Reading the interface of a minibinder against a bacterial VOC family protein

The surface this binder covers is a short helix and the neighboring loops and strands of a bacterial VOC family protein. The binder has 63 residues and meets it with two helices. All structures and effects on binding are computed predictions, not measurements.

Target sequence: MAKAKSHVPEGFQTVVPYFHVDGATRFLAFLRDAFGATETYRSVTPEGKIMHASARIGDSMIEVSDATQQWRAMASAIHLYVPDTDAAYARALGAGATTLYEPADMFYGERSAGVTDPFGNKWYIATHVEDIPPAEMESRQKEFARKQSQQGQQQ

Starting binder: SEAEEEIEELIKRLKRLARVFERLAKKAKDGKNKKRDKEVEEAIIEVMEALLRRMKKVLKKRV

In silico complex, binder last:
């Protein structure tokens, strides 16, 4: 019997998002079309429900199961770093997601967009575009808060 | 049928993409667009092209 080479299986990372959804087969197709996910494993019940599946998005493995009475469907929020936020946002819409917020440049050095997928999960899609020293970040946060206070006063 | 359901879904997605594109186009018409909005428009067009190609493939399976 060969002992494990690592406490983390090959292809996995320490923290692994796990999704319980109604329609896991459709969810895996969404992940493929929206974010280029590559399915790595699938086990199914005789009725064709996903008991367990895994797929890779970028450098990270995620896991998926069809919801059951014991493990009900739940919505998750995922911050997803990609090379091109605009392209990923468009692909997510094409895969069936809807806009939470359109792509924008954020004061904290990211280009970000938000979508809600057909299963209720929120995806905060981002591309890190600027490394900002802590002191400058604090300055930007103060300026952002000031602008938001002035805009809110119109309402 | 499965093909009809797929076509209906693709149409729904195309409609959503078109509405996003329309909002960006109105922003440009009003002089409020940002330079990065053009990149979003281009990305949307590429996805719409892919969906149309997929729709053509579905239709060929019925002919």
């Amino acid at each position: 019997m060969a002992k494990a080479k690592s406490h983390v299986p090959e292809g996995f990372q320490t923290v692994v998002p796990y999704f319980h959804v109604d329609g896991a087969t459709r969810f895996l197709a969404f992940l493929r079309d929206a974010f280029g996910a590559t399915e790595t494993y699938r086990s199914v019940t005789p009725e064709g429900k996903i008991m367990h599946a895994s797929a890779r998005i970028g450098d990270s493995m995620i896991e998926v199961s069809d919801a059951t009475q014991q493990w009900r469907a739940m919505a998750s929020a995922i911050h997803l770093y990609v090379p091109d936020t605009d392209a990923a946002y468009a692909r997510a819409l094409g895969a069936g997601a809807t806009t939470l917020y359109e792509p924008a440049d954020m004061f904290y050095g990211e280009r970000s967009a938000g979508v809600t997928d057909p299963f209720g999960n929120k995806w905060y899609i981002a591309t890190h575009v600027e490394d900002i020293p802590p002191a400058e970040m604090e300055s930007r946060q103060k300026e952002f808060a000031r602008k938001q206070s002035q805009q809110g006063q119109q309402q | 049928s499965e093909a009809e359901e797929e076509i209906e879904e693709l149409i729904k997605r195309l409609k959503r993409l078109a509405r996003v594109f329309e909002r960006l186009a109105k922003k440009a018409k009003d002089g409020k667009n940002k330079k990065r909005d053009k990149e979003v428009e281009e990305a949307i067009i590429e996805v719409m092209e892919a969906l149309l190609r997929r729709m053509k493939k579905v239709l060929k399976k019925r002919v």

Each mutant is built on the baseline, the best design so far, and compared with it. Mutations always belong to the binder.

Problem: Leu17 on helix 1 rests against target Leu93. On helix 2, Ile44 grazes target Ala90, and Val47 meets Ala90 and Arg91. What does Leu17→Phe + Ile44→Val + Val47→Ile do?

Solution: Predicted affinity falls sharply, and the mutant has no reliable docked position. The phenylalanine ring may crowd the target helix, but the three mutations cannot be separated.

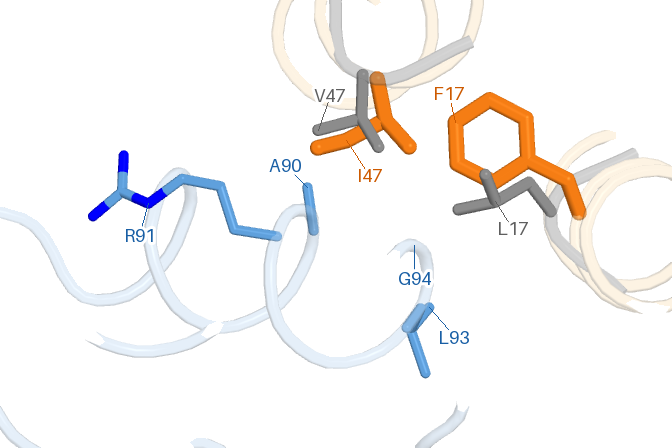
Val47→Ile and Leu17→Phe, overlaid on the baseline pose near target Ala90, Arg91 and Leu93, with old side chains gray, new ones orange and target residues blue. These views use one predicted model apiece and draw its polar contacts as dashes; the description keeps to bonds found in a majority of the models.

Problem: What follows from Leu24→Tyr + Lys26→Glu on helix 1, together with Ala43→Leu on helix 2?

Solution: Predicted affinity rises greatly, making this the baseline. Leu24 and Ala43 only brush the target, whereas Tyr24 packs against target Glu102 and Leu43 against Asp86 and Ala87. The larger side chains probably fill unused space. Binder Lys27 also gains a salt bridge to Glu102, while position 26 stays out of contact.

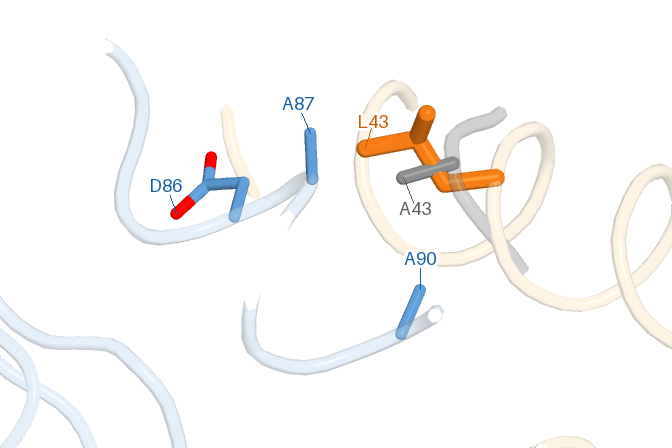
Ala43→Leu beside target Asp86, Ala87 and Ala90.

Problem: How does Arg23→Ile + Tyr24→Trp + Lys27→Val, all on helix 1, fare?

Solution: It is expected to reduce affinity severely, with no dependable pose. All three original residues contact target Glu102. Removing both salt bridges while enlarging the ring between them plausibly undoes that patch.

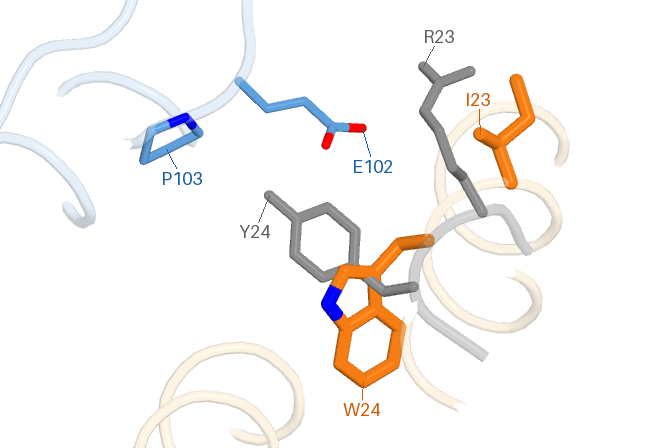
Tyr24→Trp and Arg23→Ile, overlaid on the baseline pose near target Glu102 and Pro103.

Problem: Arg13 on helix 1 hydrogen-bonds to the backbone of target Gly94 and Ala95. What about Arg13→Gln + Val40→Ile + Leu43→His?

Solution: Predicted affinity decreases steeply. Gln13 bonds to target Asp33 instead, Ile40 shifts from Asp86 to Pro103, and His43 adds a hydrogen bond to Asp84. These new contacts apparently cannot replace arginine's hold on the end of the target helix, where exposed carbonyls suit a positive charge.

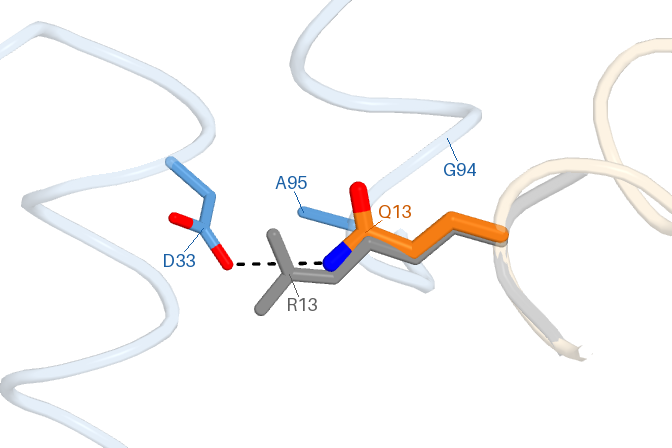
Arg13→Gln near target Asp33, Gly94 and Ala95, with the old binder overlaid on the new pose.

Problem: Arg36 on helix 2 forms salt bridges with target Asp86 and Asp105. What happens with Arg13→Tyr + Arg23→Asn + Lys27→Arg + Arg36→Asp?

Solution: Predicted affinity drops far, and docking becomes uncertain. Asp36 would bring negative charge to two aspartates, while the backbone bonds of Arg13 and the Glu102 salt bridge of Arg23 are also at stake.

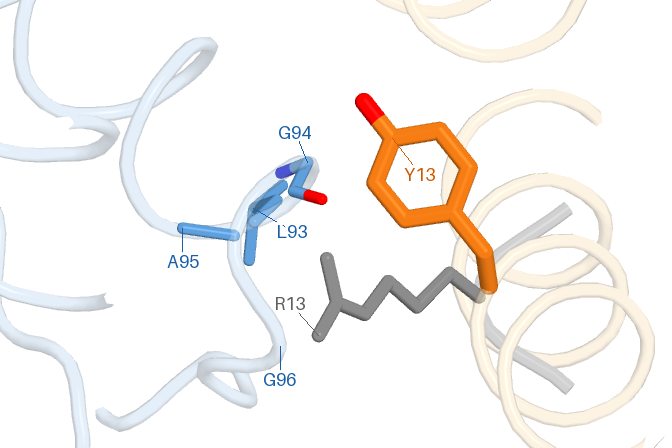
Arg13→Tyr, overlaid on the baseline pose near target Leu93 through Gly96.

Problem: Glu39 on helix 2 lies near the like-charged target Asp86. What results from Lys27→Asn + Glu39→His + Leu43→Tyr?

Solution: A large fall in predicted affinity results, without a trustworthy pose. Any relief of repulsion may be outweighed by losing the Lys27 salt bridge or pressing a ring against target Asp86 and Ala87.

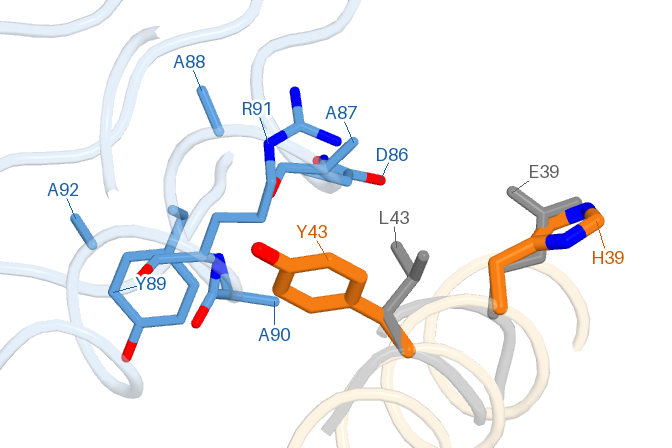
Leu43→Tyr and Glu39→His, overlaid on the baseline pose along target Asp86 through Ala92.

Problem: How does Arg13→Gln + Arg36→Gly + Val40→Ile compare?

Solution: Predicted affinity is much lower, and no placement is convincing. The arginines grip opposite ends of the target helix, so losing both is a likely cause. Glycine may also weaken binder helix 2.

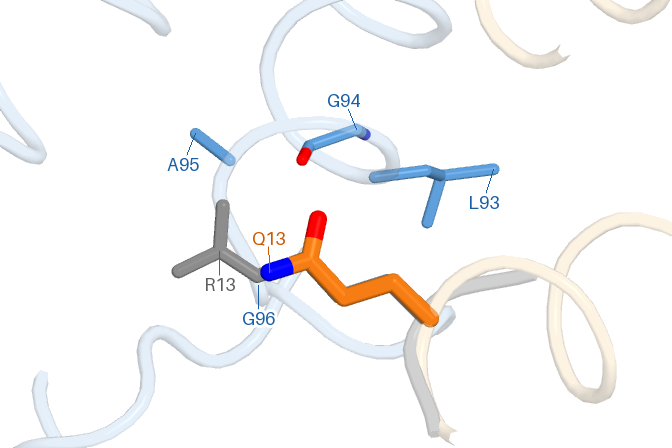
Arg13→Gln, overlaid on the baseline pose near target Leu93 through Gly96.

Problem: Arg16 on helix 1 lies against target Thr98. What is the effect of Arg16→Phe + Arg36→Phe + Glu39→Tyr?

Solution: The set is expected to reduce affinity heavily and gives no settled pose. Rings offer packing surface, but phenylalanine cannot reproduce the salt bridges from Arg36 to target Asp86 and Asp105.

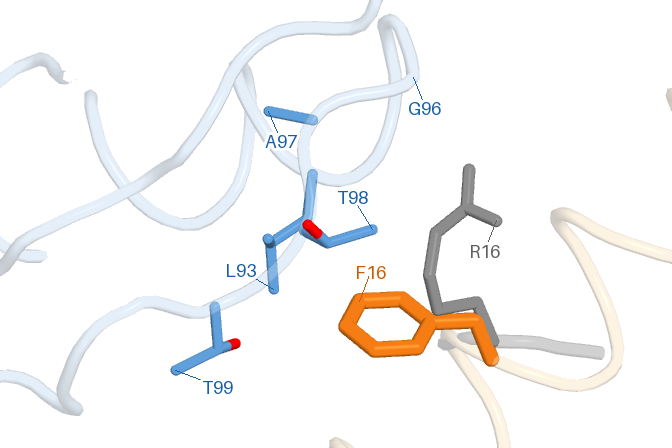
Arg16→Phe near target Leu93, Gly96 and Thr98.

Problem: What comes of Val40→Ile + Val47→Ile + Val63→Gln, the last at the binder's tip?

Solution: Predicted affinity is essentially unchanged, so the baseline stays. Ile40 adds target Ala87 to its contacts, Ile47 adds Arg91, and position 63 remains clear of the target. Binder Tyr24 moves from Glu102 to hydrogen-bond with Asp86, while binder Leu17 and Val20 lose target Leu93. Gains and losses seem to cancel.

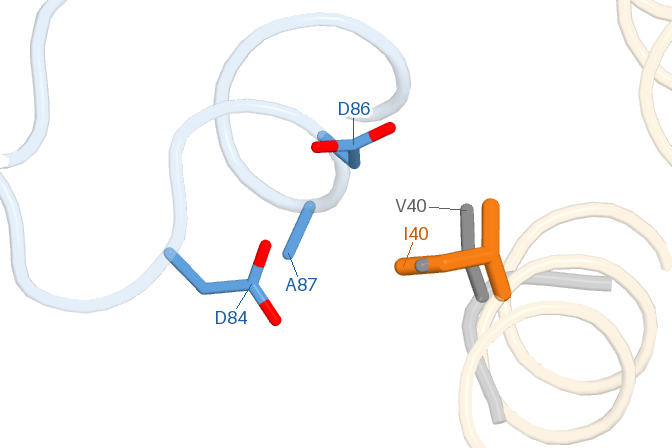
Val40→Ile near target Asp84, Asp86 and Ala87, with the old binder overlaid on the new pose.

Problem: What does Glu39→Arg + Glu42→Lys + Val47→Ile, all on helix 2, do?

Solution: It is expected to enhance affinity and becomes the baseline. Position 39 trades repulsion from target Asp86 for a salt bridge with Asp84. Position 42 makes no lasting contact. Ile47 reaches Arg91, Tyr24 bonds to Asp86 and packing on Leu93 is lost, just as in the previous mutant. That points to the charge reversals as the benefit, though neither is tested alone.

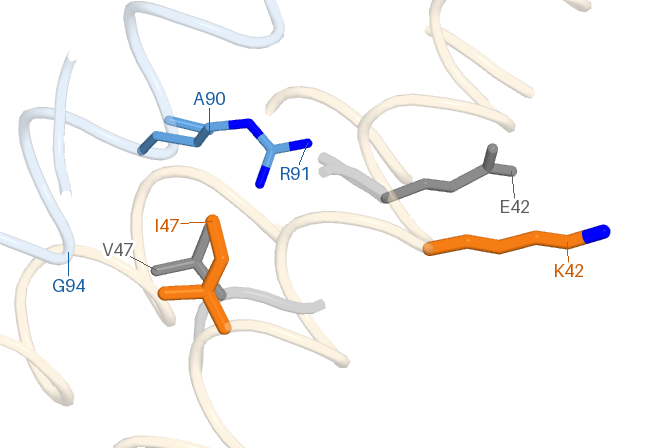
Val47→Ile and Glu42→Lys, with target Ala90, Arg91 and Gly94.

Problem: How does Arg13→Leu + Leu17→Trp + Lys32→Glu fare, given that Lys32 sits in the binder's loop, away from the target?

Solution: Predicted affinity falls a long way, with no credible pose. Leucine's side chain cannot hydrogen-bond to the target backbone, and tryptophan may be too bulky where Leu17 skims target Ala90, Leu93 and Gly94.

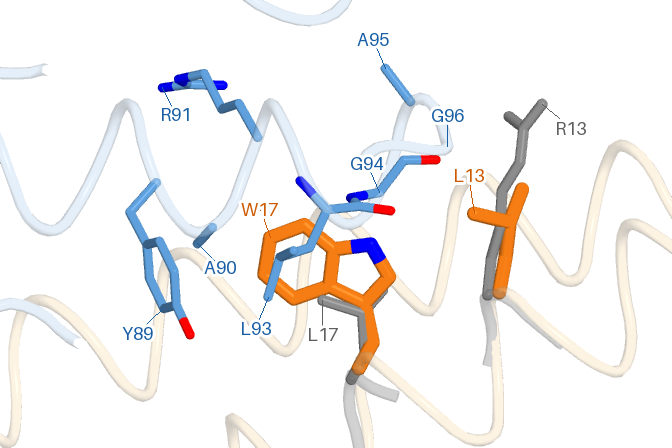
Arg13→Leu and Leu17→Trp, overlaid on the baseline pose near target Ala90, Leu93, Gly94 and Ala95.

Problem: Glu9 on helix 1 just brushes target Gly96. What follows from Glu9→Gln + Arg13→Ala + Val40→Leu?

Solution: Predicted affinity decreases markedly. Gln9 loses touch with the target, and Ala13 merely rests on Gly94, without the bonds to Gly94 and Ala95. Leu40 adds packing on target Ala87, which apparently does not compensate.

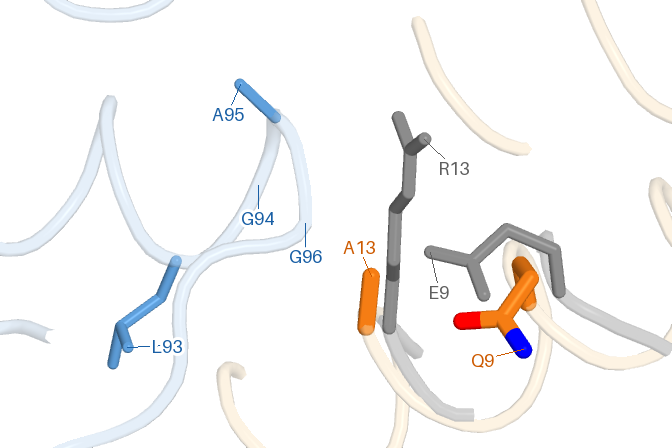
Arg13→Ala and Glu9→Gln near target Leu93 through Gly96.

Problem: What about Ala18→Glu on helix 1, with Lys34→Arg + Val40→Thr + Glu41→Met on helix 2?

Solution: Predicted affinity increases, and all four carry into the baseline. Thr40 packs against target Asp86 as valine does, and the other positions have no stable target contact before or after. A small polar residue may suit an aspartate neighbor, but the contacts do not explain the gain.

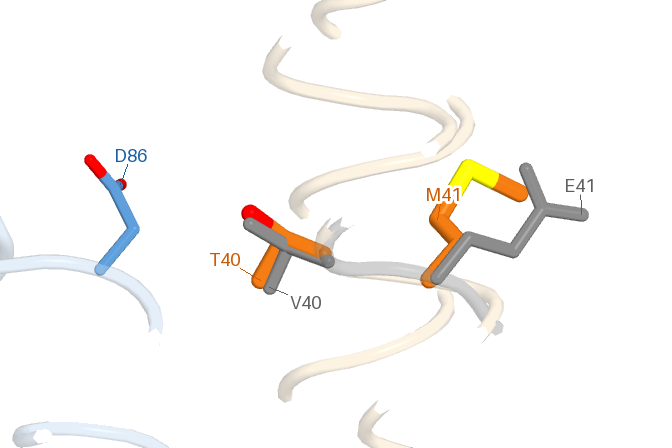
Val40→Thr and Glu41→Met, with target Asp86.

Problem: Val20 on helix 1 lightly touches target Tyr89 and Leu93. What happens with Val20→Ile + Tyr24→His + Leu43→Trp + Ile47→Phe?

Solution: Predicted affinity plunges, and the binder finds no reliable position. Leu43 and Ile47 fit against target Ala87, Ala90 and Arg91, where large rings may not. His24 may also be too short to keep tyrosine's bond to Asp86.

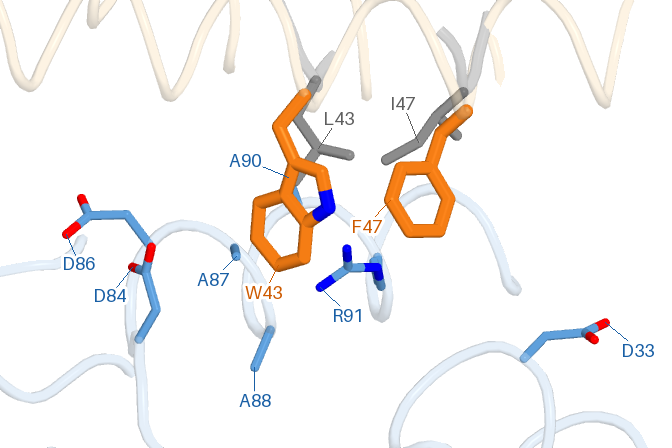
Leu43→Trp and Ile47→Phe, overlaid on the baseline pose near target Asp86, Ala87, Ala90 and Arg91.

Problem: Leu17, and more faintly Leu51 on helix 2, touch target Gly94. What does Leu17→Val + Arg36→Asn + Leu51→Val do?

Solution: It is expected to reduce affinity greatly, leaving the pose unresolved. Neutral Asn36 cannot keep the salt bridge to target Asp86, and the shorter valines may fall short of Gly94.

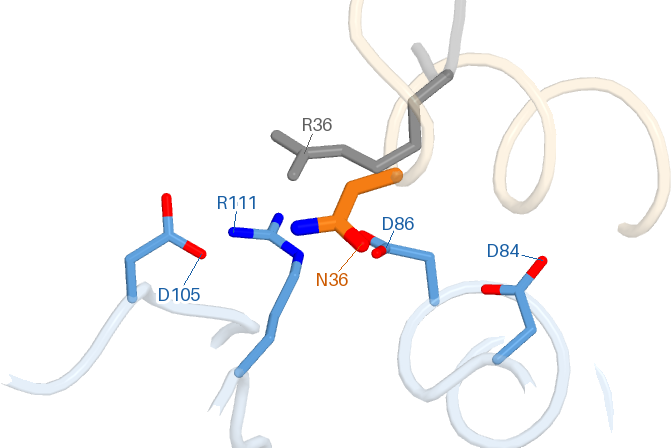
Arg36→Asn, overlaid on the baseline pose near target Asp84, Asp86, Asp105 and Arg111.

Problem: How does Arg23→Glu + Tyr24→Phe + Leu51→Glu compare?

Solution: Predicted affinity falls sharply. Glu23 loses the salt bridge to target Glu102 and may repel it. Phe24 still packs on Asp86 but lacks the hydroxyl that bonds to it. Glu51 leaves the interface, and binder Arg13 swings from the end of the target helix toward target Asp33.

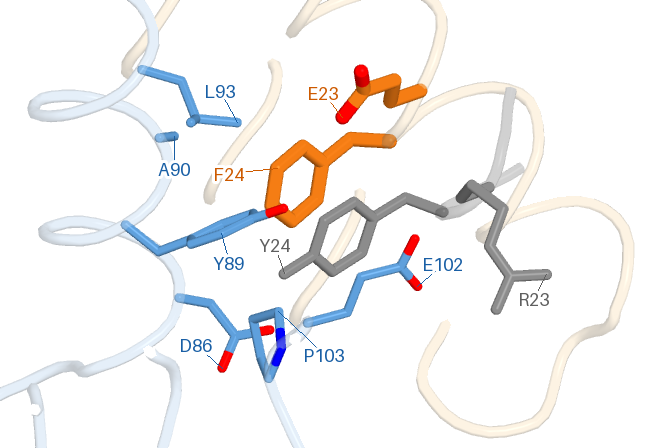
Tyr24→Phe and Arg23→Glu near target Asp86, Tyr89 and Glu102.

Problem: What results from Leu17→Met + Val20→Thr + Arg23→Val, all on helix 1?

Solution: Predicted affinity holds about level, and the baseline stays. Val23 gives up the salt bridge to target Glu102, and binder Arg13 loses its bond to Gly94. Met17 keeps Gly94 and, with Thr20, now packs against target Leu93, perhaps offsetting those losses.

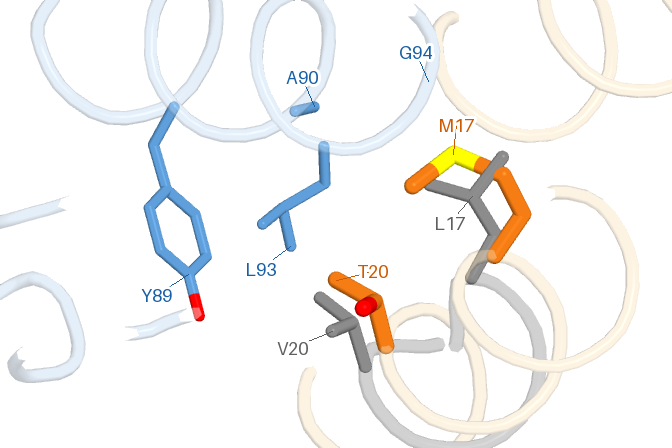
Leu17→Met and Val20→Thr near target Tyr89, Ala90, Leu93 and Gly94.

The best design carries Ala18→Glu + Leu24→Tyr + Lys26→Glu + Lys34→Arg + Glu39→Arg + Val40→Thr + Glu41→Met + Glu42→Lys + Ala43→Leu + Val47→Ile. Its interface is modelled with confidence, and its predicted affinity far exceeds that of the starting binder.

Final binder: SEAEEEIEELIKRLKRLERVFERYAEKAKDGKNRKRDKRTMKLIIEIMEALLRRMKKVLKKRV

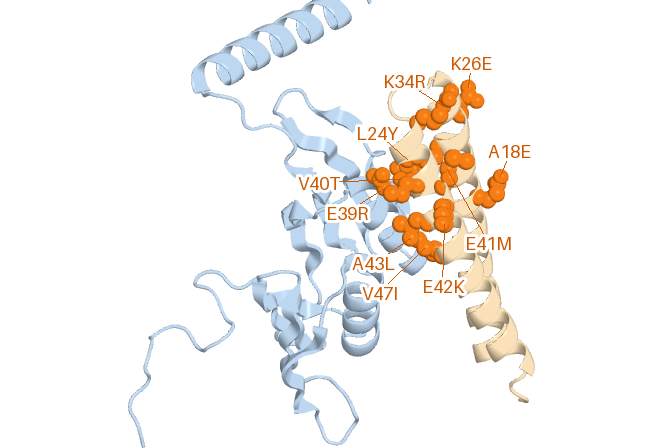
The final complex, with the target pale blue, the binder pale orange and side chains that differ from the start as orange spheres.

The predictions favor a binder that holds both ends of the target helix: Arg13 at the backbone around target Gly94, and Arg36 and Arg39 at target Asp86 and Asp84. Tyr24 adds a hydrogen bond to Asp86, with compact Thr40 alongside. Between the ends, they favor medium-sized aliphatic side chains: Leu43 and Ile47 against target Ala87, Ala90 and Arg91, and leucine or methionine at binder position 17. Arg23 pairs with target Glu102, although that bridge appears expendable when packing improves nearby.

The predictions disfavor replacing Arg13, Arg36 or Tyr24, placing acidic residues against the target's carboxylates, and putting rings at positions 17, 43 or 47. Because every mutant combines several mutations, these preferences are inferences from the overall pattern.